One arginine stands out on the target, a JAB domain-containing protein from Sphingomonadales. It projects from a helix and meets a cluster of acidic side chains on the starting design, a 66-residue minibinder.

Target sequence: MILRLSSNDWQQLLDWAESAGDAECCGLLRGVKGRVASVTLTENVAPDPRRNFEVNPAALIAVHKDARAGGLPLLGYFHSHPNGLAEPSASDVALAAPDACFWLIIAERTITAWQPAVINGRVAGFTPITLTVEG

Starting binder: SEVRRQIARQLRGFLRVMVALFRRIFRLKAAGRPENEAEIEKLRRNVPDETRDFISDVKAIIRANQ

Here is the predicted structure of the unmutated complex.
């Protein structure tokens, strides 16, 4: 499985993560067929944004409405890890839905890609995905 | 069938929105802060609107594939 990301979007994600400092930045990925066509920064509404992320539901509703009108569908999520570990946390596993969305994790100027691993209808972890930066 | 796949896709999107809405509402209620009541009400107003739109989308899929 390969997820494709433009060089411009790759740099934008790194810049947003840097700007968030000690807090997790987060947002939405839109696109089709394993290609990220749009990245959207969202407010992190988690009670403790230094350790967790929660996408503002208004942003998710907006993407859903836009997709109904013929726009780009949701492809997944991104968030940063200020602790420097570019891999899913236990909190990420607990949060993930078994919906095949891609997850980008940003840490230490590195971006890794993942997809929920579902066992018996529940997310048990994440499977690493090859991320290809194009452009 | 293609109709079934289209409906399933719409259902997944709708449920994703509902889970996010109710998760946020429940977290705000659990915090117990009076200043959160306006945000809770704003979030709640999305529920009937999104439900109506989902039903409309399903009906449109059925009509388009008759």
């Amino acid at each position: 499985m390969i997820l494709r990301l433009s060089s411009n979007d790759w740099q934008q994600l790194l810049d947003w993560a840097e700007s968030a400092g000690d807090a997790e930045c987060c947002g939405l990925l839109r696109g089709v067929k394993g290609r990220v066509a749009s990245v959207t920064l969202t407010e992190n509404v988690a009670p403790d944004p230094r350790r967790n992320f929660e996408v503002n539901p208004a942003a998710l509703i907006a993407v859903h409405k836009d997709a109904r009108a013929g726009g780009l569908p949701l492809l997944g999520y991104f968030h940063s890890h200020p602790n420097g570990l570019a891999e899913p946390s236990a909190s990420d596993v607990a949060l993930a839905a078994p919906d095949a969305c891609f997850w980008l994790i940003i840490a230490e100027r590195t971006i890794t890609a993942w997809q929920p691993a579902v066992i018996n209808g529940r997310v048990a972890g994440f499977t690493p995905i090859t991320l290809t930066v194009e452009g | 069938s293609e109709v079934r796949r289209q409906i399933a896709r719409q259902l997944r999107g709708f449920l994703r929105v509902m889970v996010a809405l109710f998760r946020r509402i429940f977290r705000l209620k659990a915090a117990g802060r009076p200043e959160n009541e306006a945000e809770i009400e704003k979030l709640r107003r999305n529920v009937p609107d999104e439900t109506r739109d989902f039903i409309s989308d399903v009906k449109a899929i059925i009509r388009a594939n008759q």

All structures and binding effects described here are computed, not measured.

The arginine is target Arg68, and its partners are Glu50, Asp53 and Asp57 on the binder's second helix. The binder's first helix lays Val17, Ala20 and Leu21 across target Pro57 and Ile61, flanked by salt bridges to target Glu54 and Asp99. Every swap is made in the binder, and each mutant is built on and compared with the current lead, initially the starting design.

## Mutant 1

Which way does predicted affinity move with Gln10 to Ala, Val17 to Phe and Leu21 to Phe?

Sharply downward. In the current lead, Val17 and Leu21 rest on the nonpolar patch around target Ile61, while Gln10 only grazes the site. The rings may be too bulky, but the mutant has no reliably modelled position in which to check this.

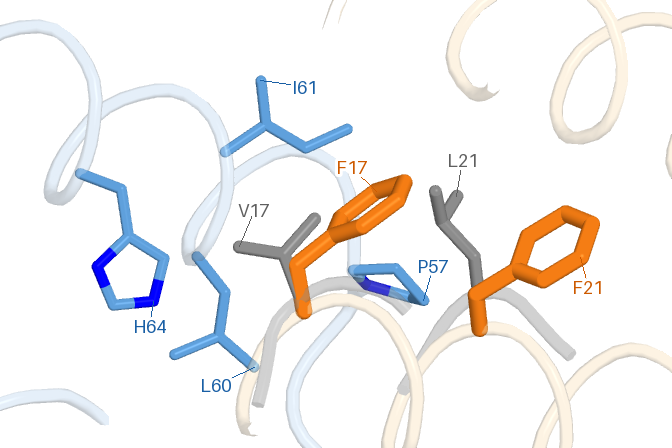
Val17 to Phe and Leu21 to Phe near target Pro57 and Ile61, with old side chains gray, new ones orange and target residues blue. These views use one predicted model apiece and draw its polar contacts as dashes; some don't hold up in repeat predictions, and the text doesn't count them.

## Mutant 2

Does the mutant with Phe14 to Leu and Arg23 to Glu enhance predicted binding?

No, it reduces it greatly. On the first helix, position 14 skims target His64 with either side chain, while Glu23 loses the arginine's light contact with target Glu54 and Leu95. So small a contact change explains little, though bringing negative charge near target Glu54 may be costly.

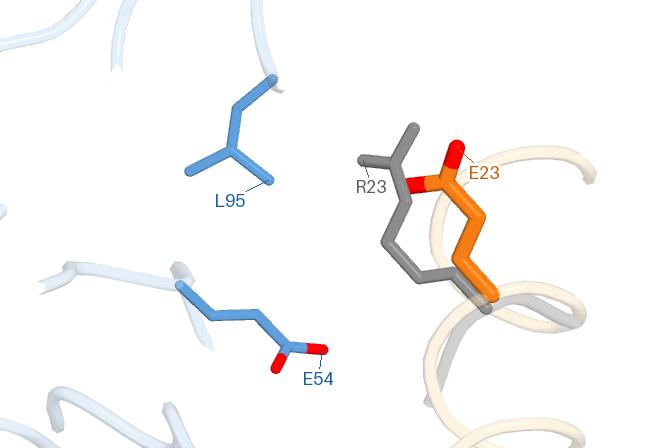
Arg23 to Glu near target Glu54 and Leu95.

## Mutant 3

How do Arg16 to Leu and Asn46 to Ser rate for predicted binding: helpful, harmful or neutral?

Harmful. Arg16, on the first helix, leans on target Leu74 and forms a salt bridge with target Asp99. Leucine leaves that acid facing a hydrocarbon, a plausible cost. On the second helix, the shorter Ser46 also keeps little of the contact with target Ile61.

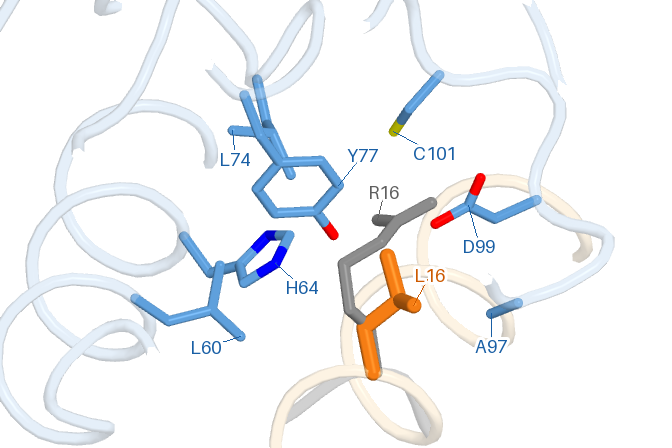
Arg16 to Leu among target Leu74, Tyr77 and Asp99.

## Mutant 4

Do Gly13 to Tyr and Val17 to Leu help or hurt modelled binding?

They hurt. Where glycine offers almost nothing, Tyr13 lies against target His64 and hydrogen-bonds to the backbone of target Leu60. Leu17 keeps target Ile61 but exchanges target His64 for Leu60. Elsewhere, binder Arg16, Arg24 and Leu43 each lose a contact, suggesting that the added bulk shifts how the first helix sits.

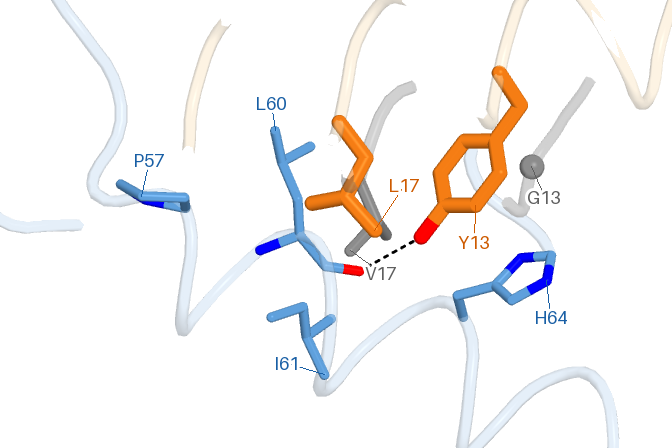
Gly13 to Tyr and Val17 to Leu beside target Leu60, Ile61 and His64.

## Mutant 5

In which direction does computed affinity move with Gln10 to Ile, Glu50 to Lys and Asp53 to Asn?

Far downward. Lys50 touches target Ile61 but gives up the glutamate's salt bridges to target Lys65 and Arg68. Asn53 still meets that arginine, without a charge to offer, and Ile10 makes no lasting contact. This basic stretch of the target probably needs acidic partners.

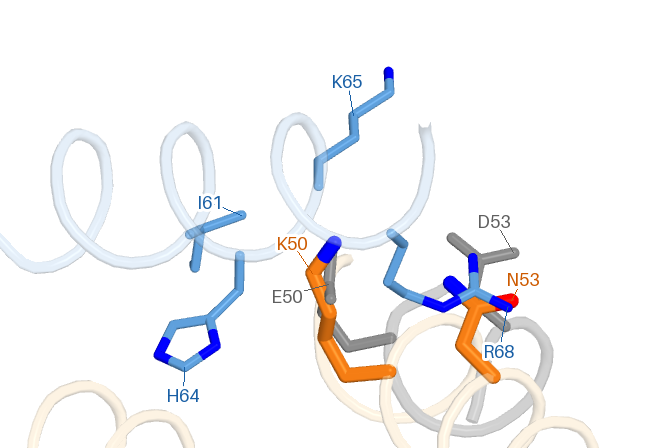
Glu50 to Lys and Asp53 to Asn near target Lys65 and Arg68.

## Mutant 6

Does the mutant with Gly13 to Glu and Asp53 to Glu enhance modelled binding?

No, it is essentially unaltered. Glu53 preserves the salt bridge to target Arg68, and Glu13 gains a hydrogen bond to target His64. Losses may offset that gain: binder Val17 leaves the histidine, and binder Glu50 parts from target Lys65.

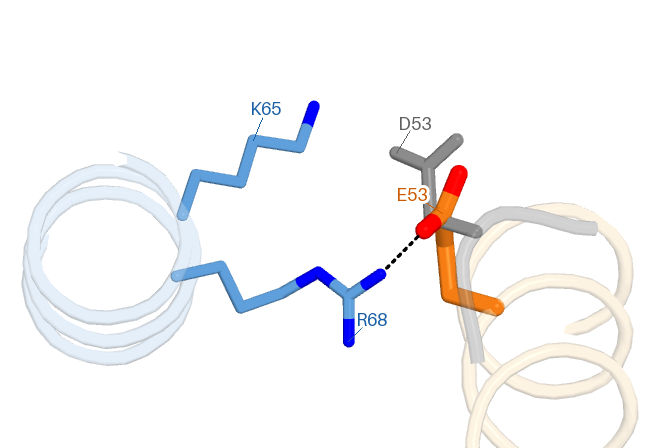
Asp53 to Glu near target Lys65 and Arg68.

## Mutant 7

Are Phe14 to Val, Arg23 to Glu and Asp53 to Thr predicted to be helpful, harmful or neutral?

Very harmful. No trustworthy complex emerges, so only the old contacts offer clues. Threonine cannot reproduce the salt bridge from Asp53 to target Arg68. As in mutant 2, Phe14 shrinks and position 23 reverses charge together, so their effects remain entangled.

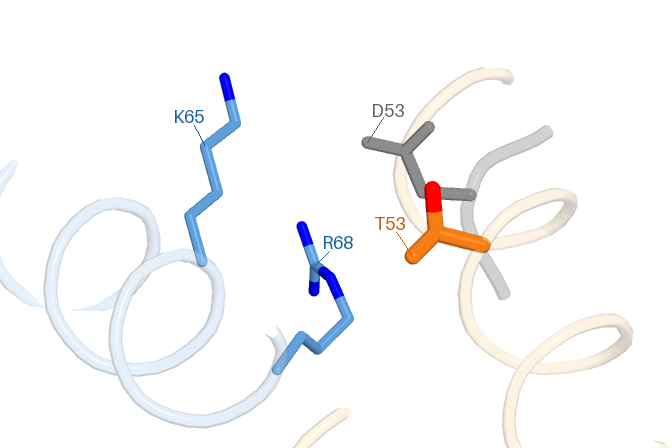
Asp53 to Thr near target Lys65 and Arg68.

## Mutant 8

Do Val17 to Met and Asp57 to Arg help or hurt predicted binding?

They hurt badly. Arg57 puts a positive charge beside target Arg68 where there was a salt bridge, making repulsion a likely cause. The longer Met17 adds contact with target Leu60, but it may also crowd the first helix, where Arg16, Ala20 and Arg24 all lose contacts.

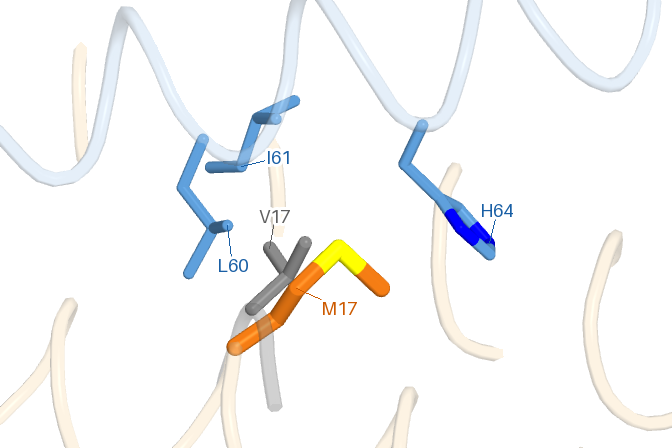
Val17 to Met beside target Leu60, Ile61 and His64.

## Mutant 9

Which way does predicted affinity move with Val19 to Arg and Arg27 to Asn?

Upward, and this mutant replaces the starting design as the current lead. Val19 has no stable partner, whereas the long Arg19 reaches from the first helix to a target loop, hydrogen-bonding to its Leu95 backbone and resting on its Ala97. Asn27 trades a salt bridge with target Glu54 for a hydrogen bond and meets target Pro47. Either swap could supply the gain.

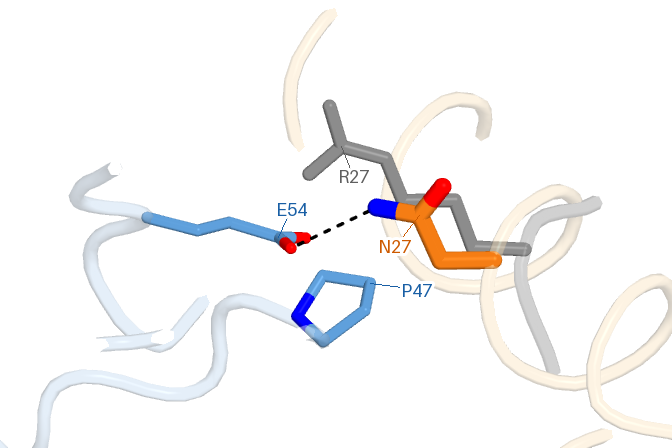
Arg27 to Asn beside target Pro47 and Glu54.

## Mutant 10

Does the mutant with Phe14 to Ile and Leu21 to Phe enhance computed binding?

No, it reduces it severely. Position 14 still only brushes target His64. Phe21 keeps target Pro57 and adds target Ile61, which binder Asn46 no longer touches. The contacts alone do not explain the drop; the ring may fit poorly, or losing Phe14 may disturb the binder's fold.

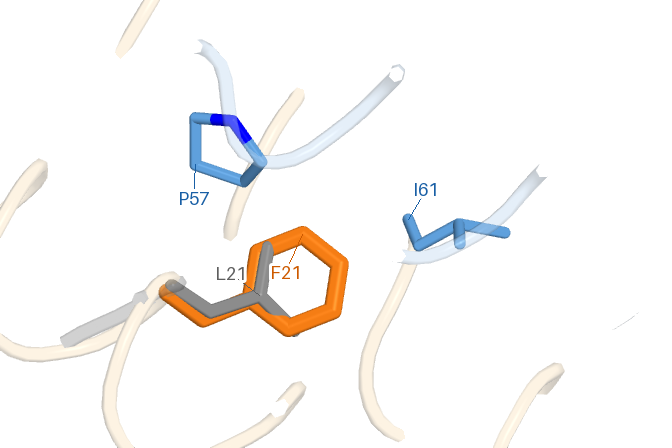
Leu21 to Phe beside target Pro57 and Ile61.

## Mutant 11

How do Arg19 to Val, Asn27 to Asp and Arg44 to Glu rate for modelled binding: helpful, harmful or neutral?

Harmful. Val19 surrenders the loop contacts at target Leu95 and Ala97. Asp27 stays on target Pro47 but faces target Glu54 with a like charge instead of a hydrogen bond. Either change could matter, while position 44, on the second helix, has no lasting target contact before or after.

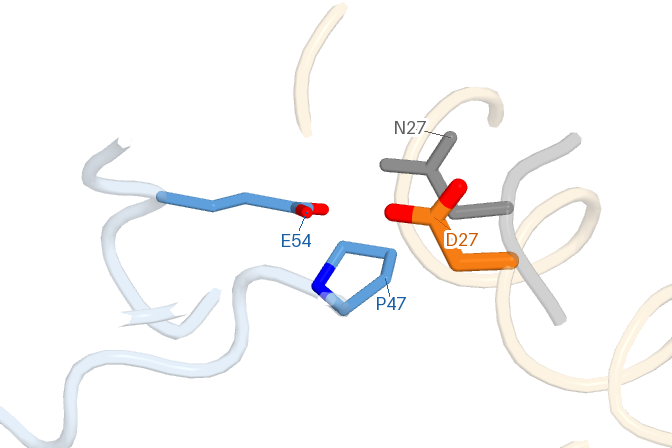
Asn27 to Asp beside target Pro47 and Glu54.

## Mutant 12

Do Arg16 to His, Leu21 to Ile and Asn27 to Tyr help or hurt predicted binding?

They hurt a great deal. His16 finds target Leu60 and Tyr77, hydrogen-bonding to the latter, but loses the salt bridge to target Asp99. Ile21 shifts from target Pro57 to Ile61, and Tyr27 drops the hydrogen bond to target Glu54. The new contacts apparently cannot replace the old.

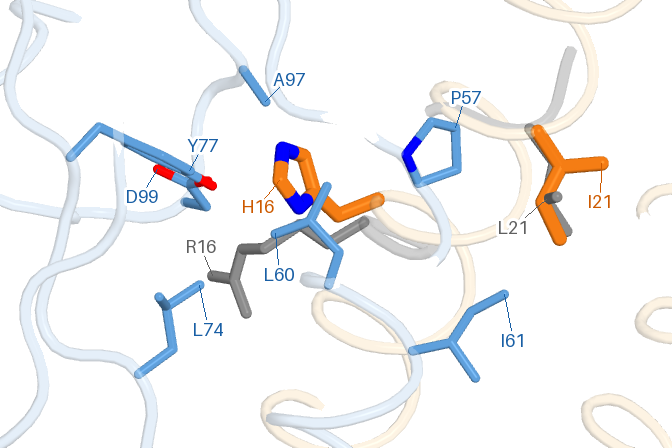
Arg16 to His and Leu21 to Ile among target Pro57, Ile61, Tyr77 and Asp99.

## Mutant 13

In which direction does modelled affinity move with Gly13 to Ser and Leu21 to Ala?

Steeply downward. Ser13 gains a hydrogen bond to target His64, but Ala21 scarcely reaches target Pro57, which leucine covers. Lost nonpolar burial seems the likelier cause, since mutant 6 accommodates a polar side chain at position 13.

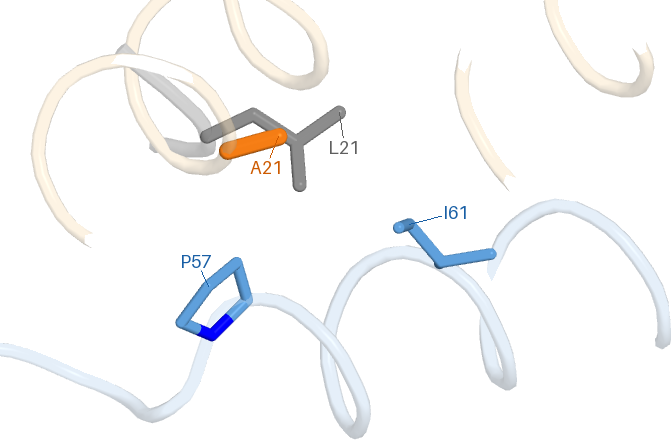
Leu21 to Ala near target Pro57 and Ile61.

## Mutant 14

Does the mutant with Gly13 to Tyr and Asn46 to Gln enhance predicted binding?

No, it stays about the same. Tyr13 settles against target His64 and Ala67, while Gln46 largely withdraws from target Ile61 and binder Glu50 loses its salt bridges. Gains and losses may cancel. That tyrosine is tolerated here casts some suspicion on Leu17 in mutant 4.

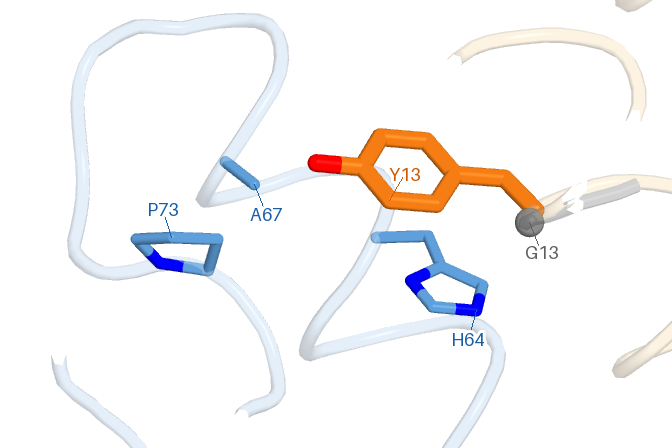
Gly13 to Tyr near target His64, Ala67 and Pro73.

## Mutant 15

Are Gly13 to Glu, Asn46 to Leu and Asp53 to Glu predicted to be helpful, harmful or neutral?

Helpful, and all three pass into the current lead. Glu13 lies against target His64, to which binder Arg16 now hydrogen-bonds, and Glu53 retains the bridge to target Arg68. The same glutamates are neutral together in mutant 6, which hints at Leu46. However, the background differs, and Leu46 touches target Ile61 more lightly than asparagine does, so the credit is uncertain.

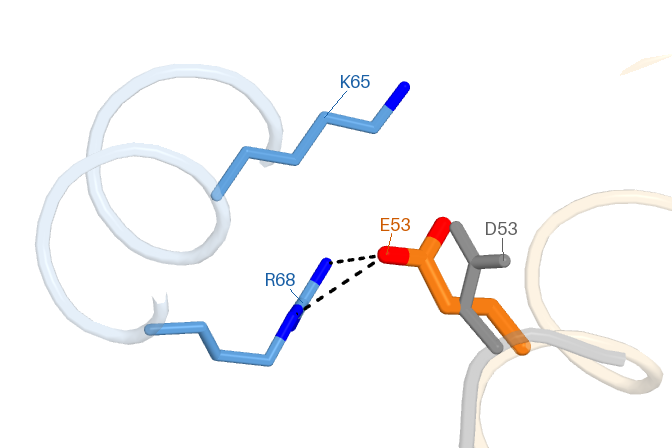
Asp53 to Glu beside target Lys65 and Arg68.

## Mutant 16

Do Ala20 to Ser and Arg24 to Tyr help or hurt computed binding?

They hurt. Both first-helix positions remain on target Pro57, and Tyr24 keeps target Val45, but the hydrogen bond from its backbone to target Glu54 disappears. Removing a positive charge near that acid, or setting a hydroxyl against the proline, could account for the decline.

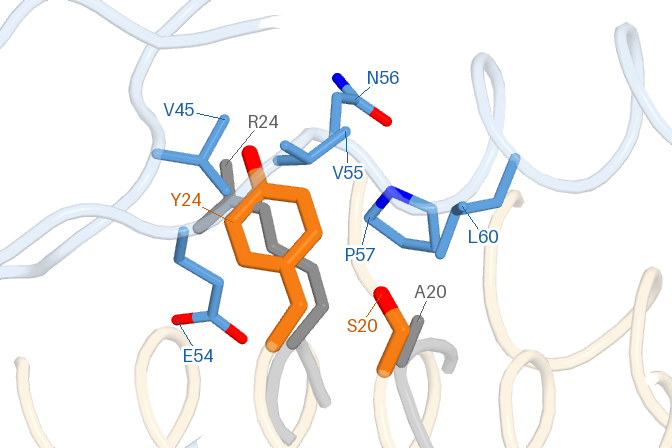
Ala20 to Ser and Arg24 to Tyr near target Val45, Glu54 and Pro57.

## Mutant 17

Which way does predicted affinity move with Ala20 to Phe, Leu21 to Phe and Glu53 to Gln?

Strongly downward. Phe20 spreads beyond target Pro57 to target Val55, Leu60 and Tyr77, and Phe21 adds target Ile61. Yet binder Arg16 leaves target His64, and the uncharged Gln53 forfeits the salt bridge to target Arg68. The rings may wedge the helix out of position even as they touch more residues.

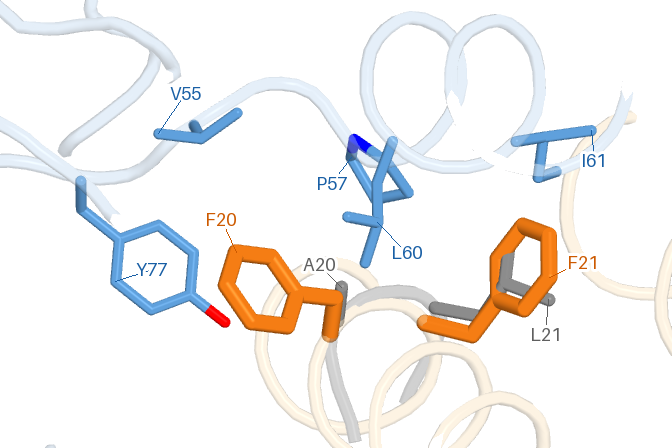
Ala20 to Phe and Leu21 to Phe among target Val55, Pro57, Ile61 and Tyr77.

## Mutant 18

Does the mutant with Gln10 to Arg and Pro48 to Val enhance modelled binding?

Yes, it enhances it, and both swaps join the current lead. Arg10 lies against target Arg68, which glutamine only grazes, despite their like charges. Position 48 makes no lasting target contact either way, so the interface offers no clear explanation. Arginines can stack when acids are nearby, and replacing proline may steady the second helix.

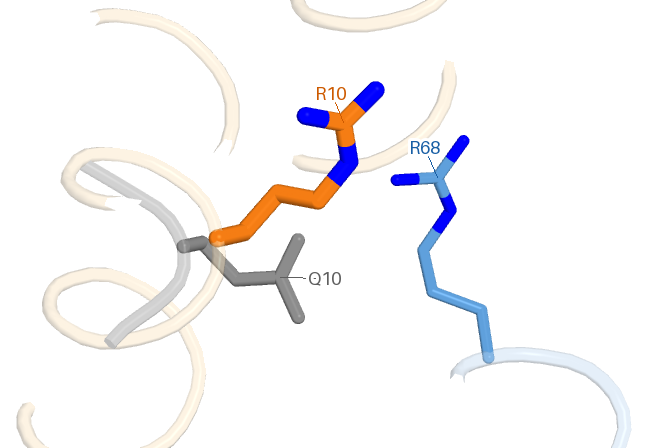
Gln10 to Arg beside target Arg68.

## Mutant 19

How do Glu13 to Asp, Ala20 to Ser and Asn27 to Asp rate for predicted binding: helpful, harmful or neutral?

Neutral, so the current lead stands. Asp13 keeps target His64 but loses the bridge that Glu13 now makes to target Arg68. Ser20 stays on target Pro57. Asp27 brings a like charge to target Glu54, perhaps offset by a new bridge from binder Arg23 to that acid. Tolerance of Ser20 and Asp27 suggests that losing Arg24 matters in mutant 16, and losing Arg19 in mutant 11.

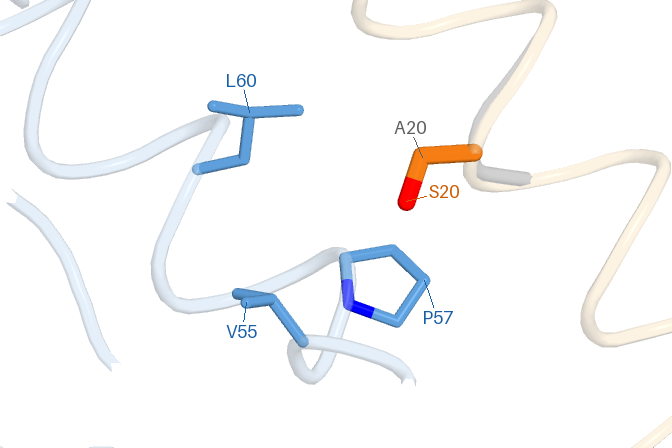
Ala20 to Ser near target Val55, Pro57 and Leu60.

## What the target wants

The best design overall is mutant 18: SEVRRQIARRLREFLRVMRALFRRIFNLKAAGRPENEAEIEKLRRLVVDETREFISDVKAIIRANQ

It carries Gln10 to Arg, Gly13 to Glu, Val19 to Arg, Arg27 to Asn, Asn46 to Leu, Pro48 to Val and Asp53 to Glu. Its predicted binding is far better than the starting design's, and its interface is modelled with confidence.

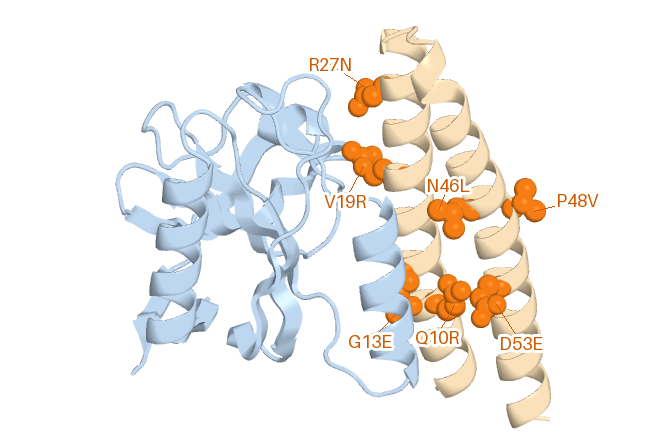
The final complex, with the target pale blue, the binder pale orange and side chains that differ from the start as orange spheres.

The predictions favor a nonpolar center of modest size, with binder Val17, Ala20 and Leu21 covering target Pro57, Leu60 and Ile61, and binder Leu46 alongside. Every mutant that replaces Leu21 fares much worse, though each carries other swaps too.

Around that center, they favor arginines on the first helix: Arg16 for target Asp99 and His64, Arg19 for the backbone around target Leu95, and Arg23 and Arg24 near target Glu54, to which binder Asn27 hydrogen-bonds. Facing target Lys65 and Arg68, they favor acids at binder positions 50, 53 and 57, with Glu13 joining in and Arg10 accommodated nearby.

They argue against aromatic bulk in the center, shrinking Leu21, replacing Arg16 or stripping the second helix of its acids. Phe14 and Arg23 are also safest kept, although their individual roles remain unresolved. Overall, the predictions favor side chains matched in size and charge to the target surface over those that simply touch more of it.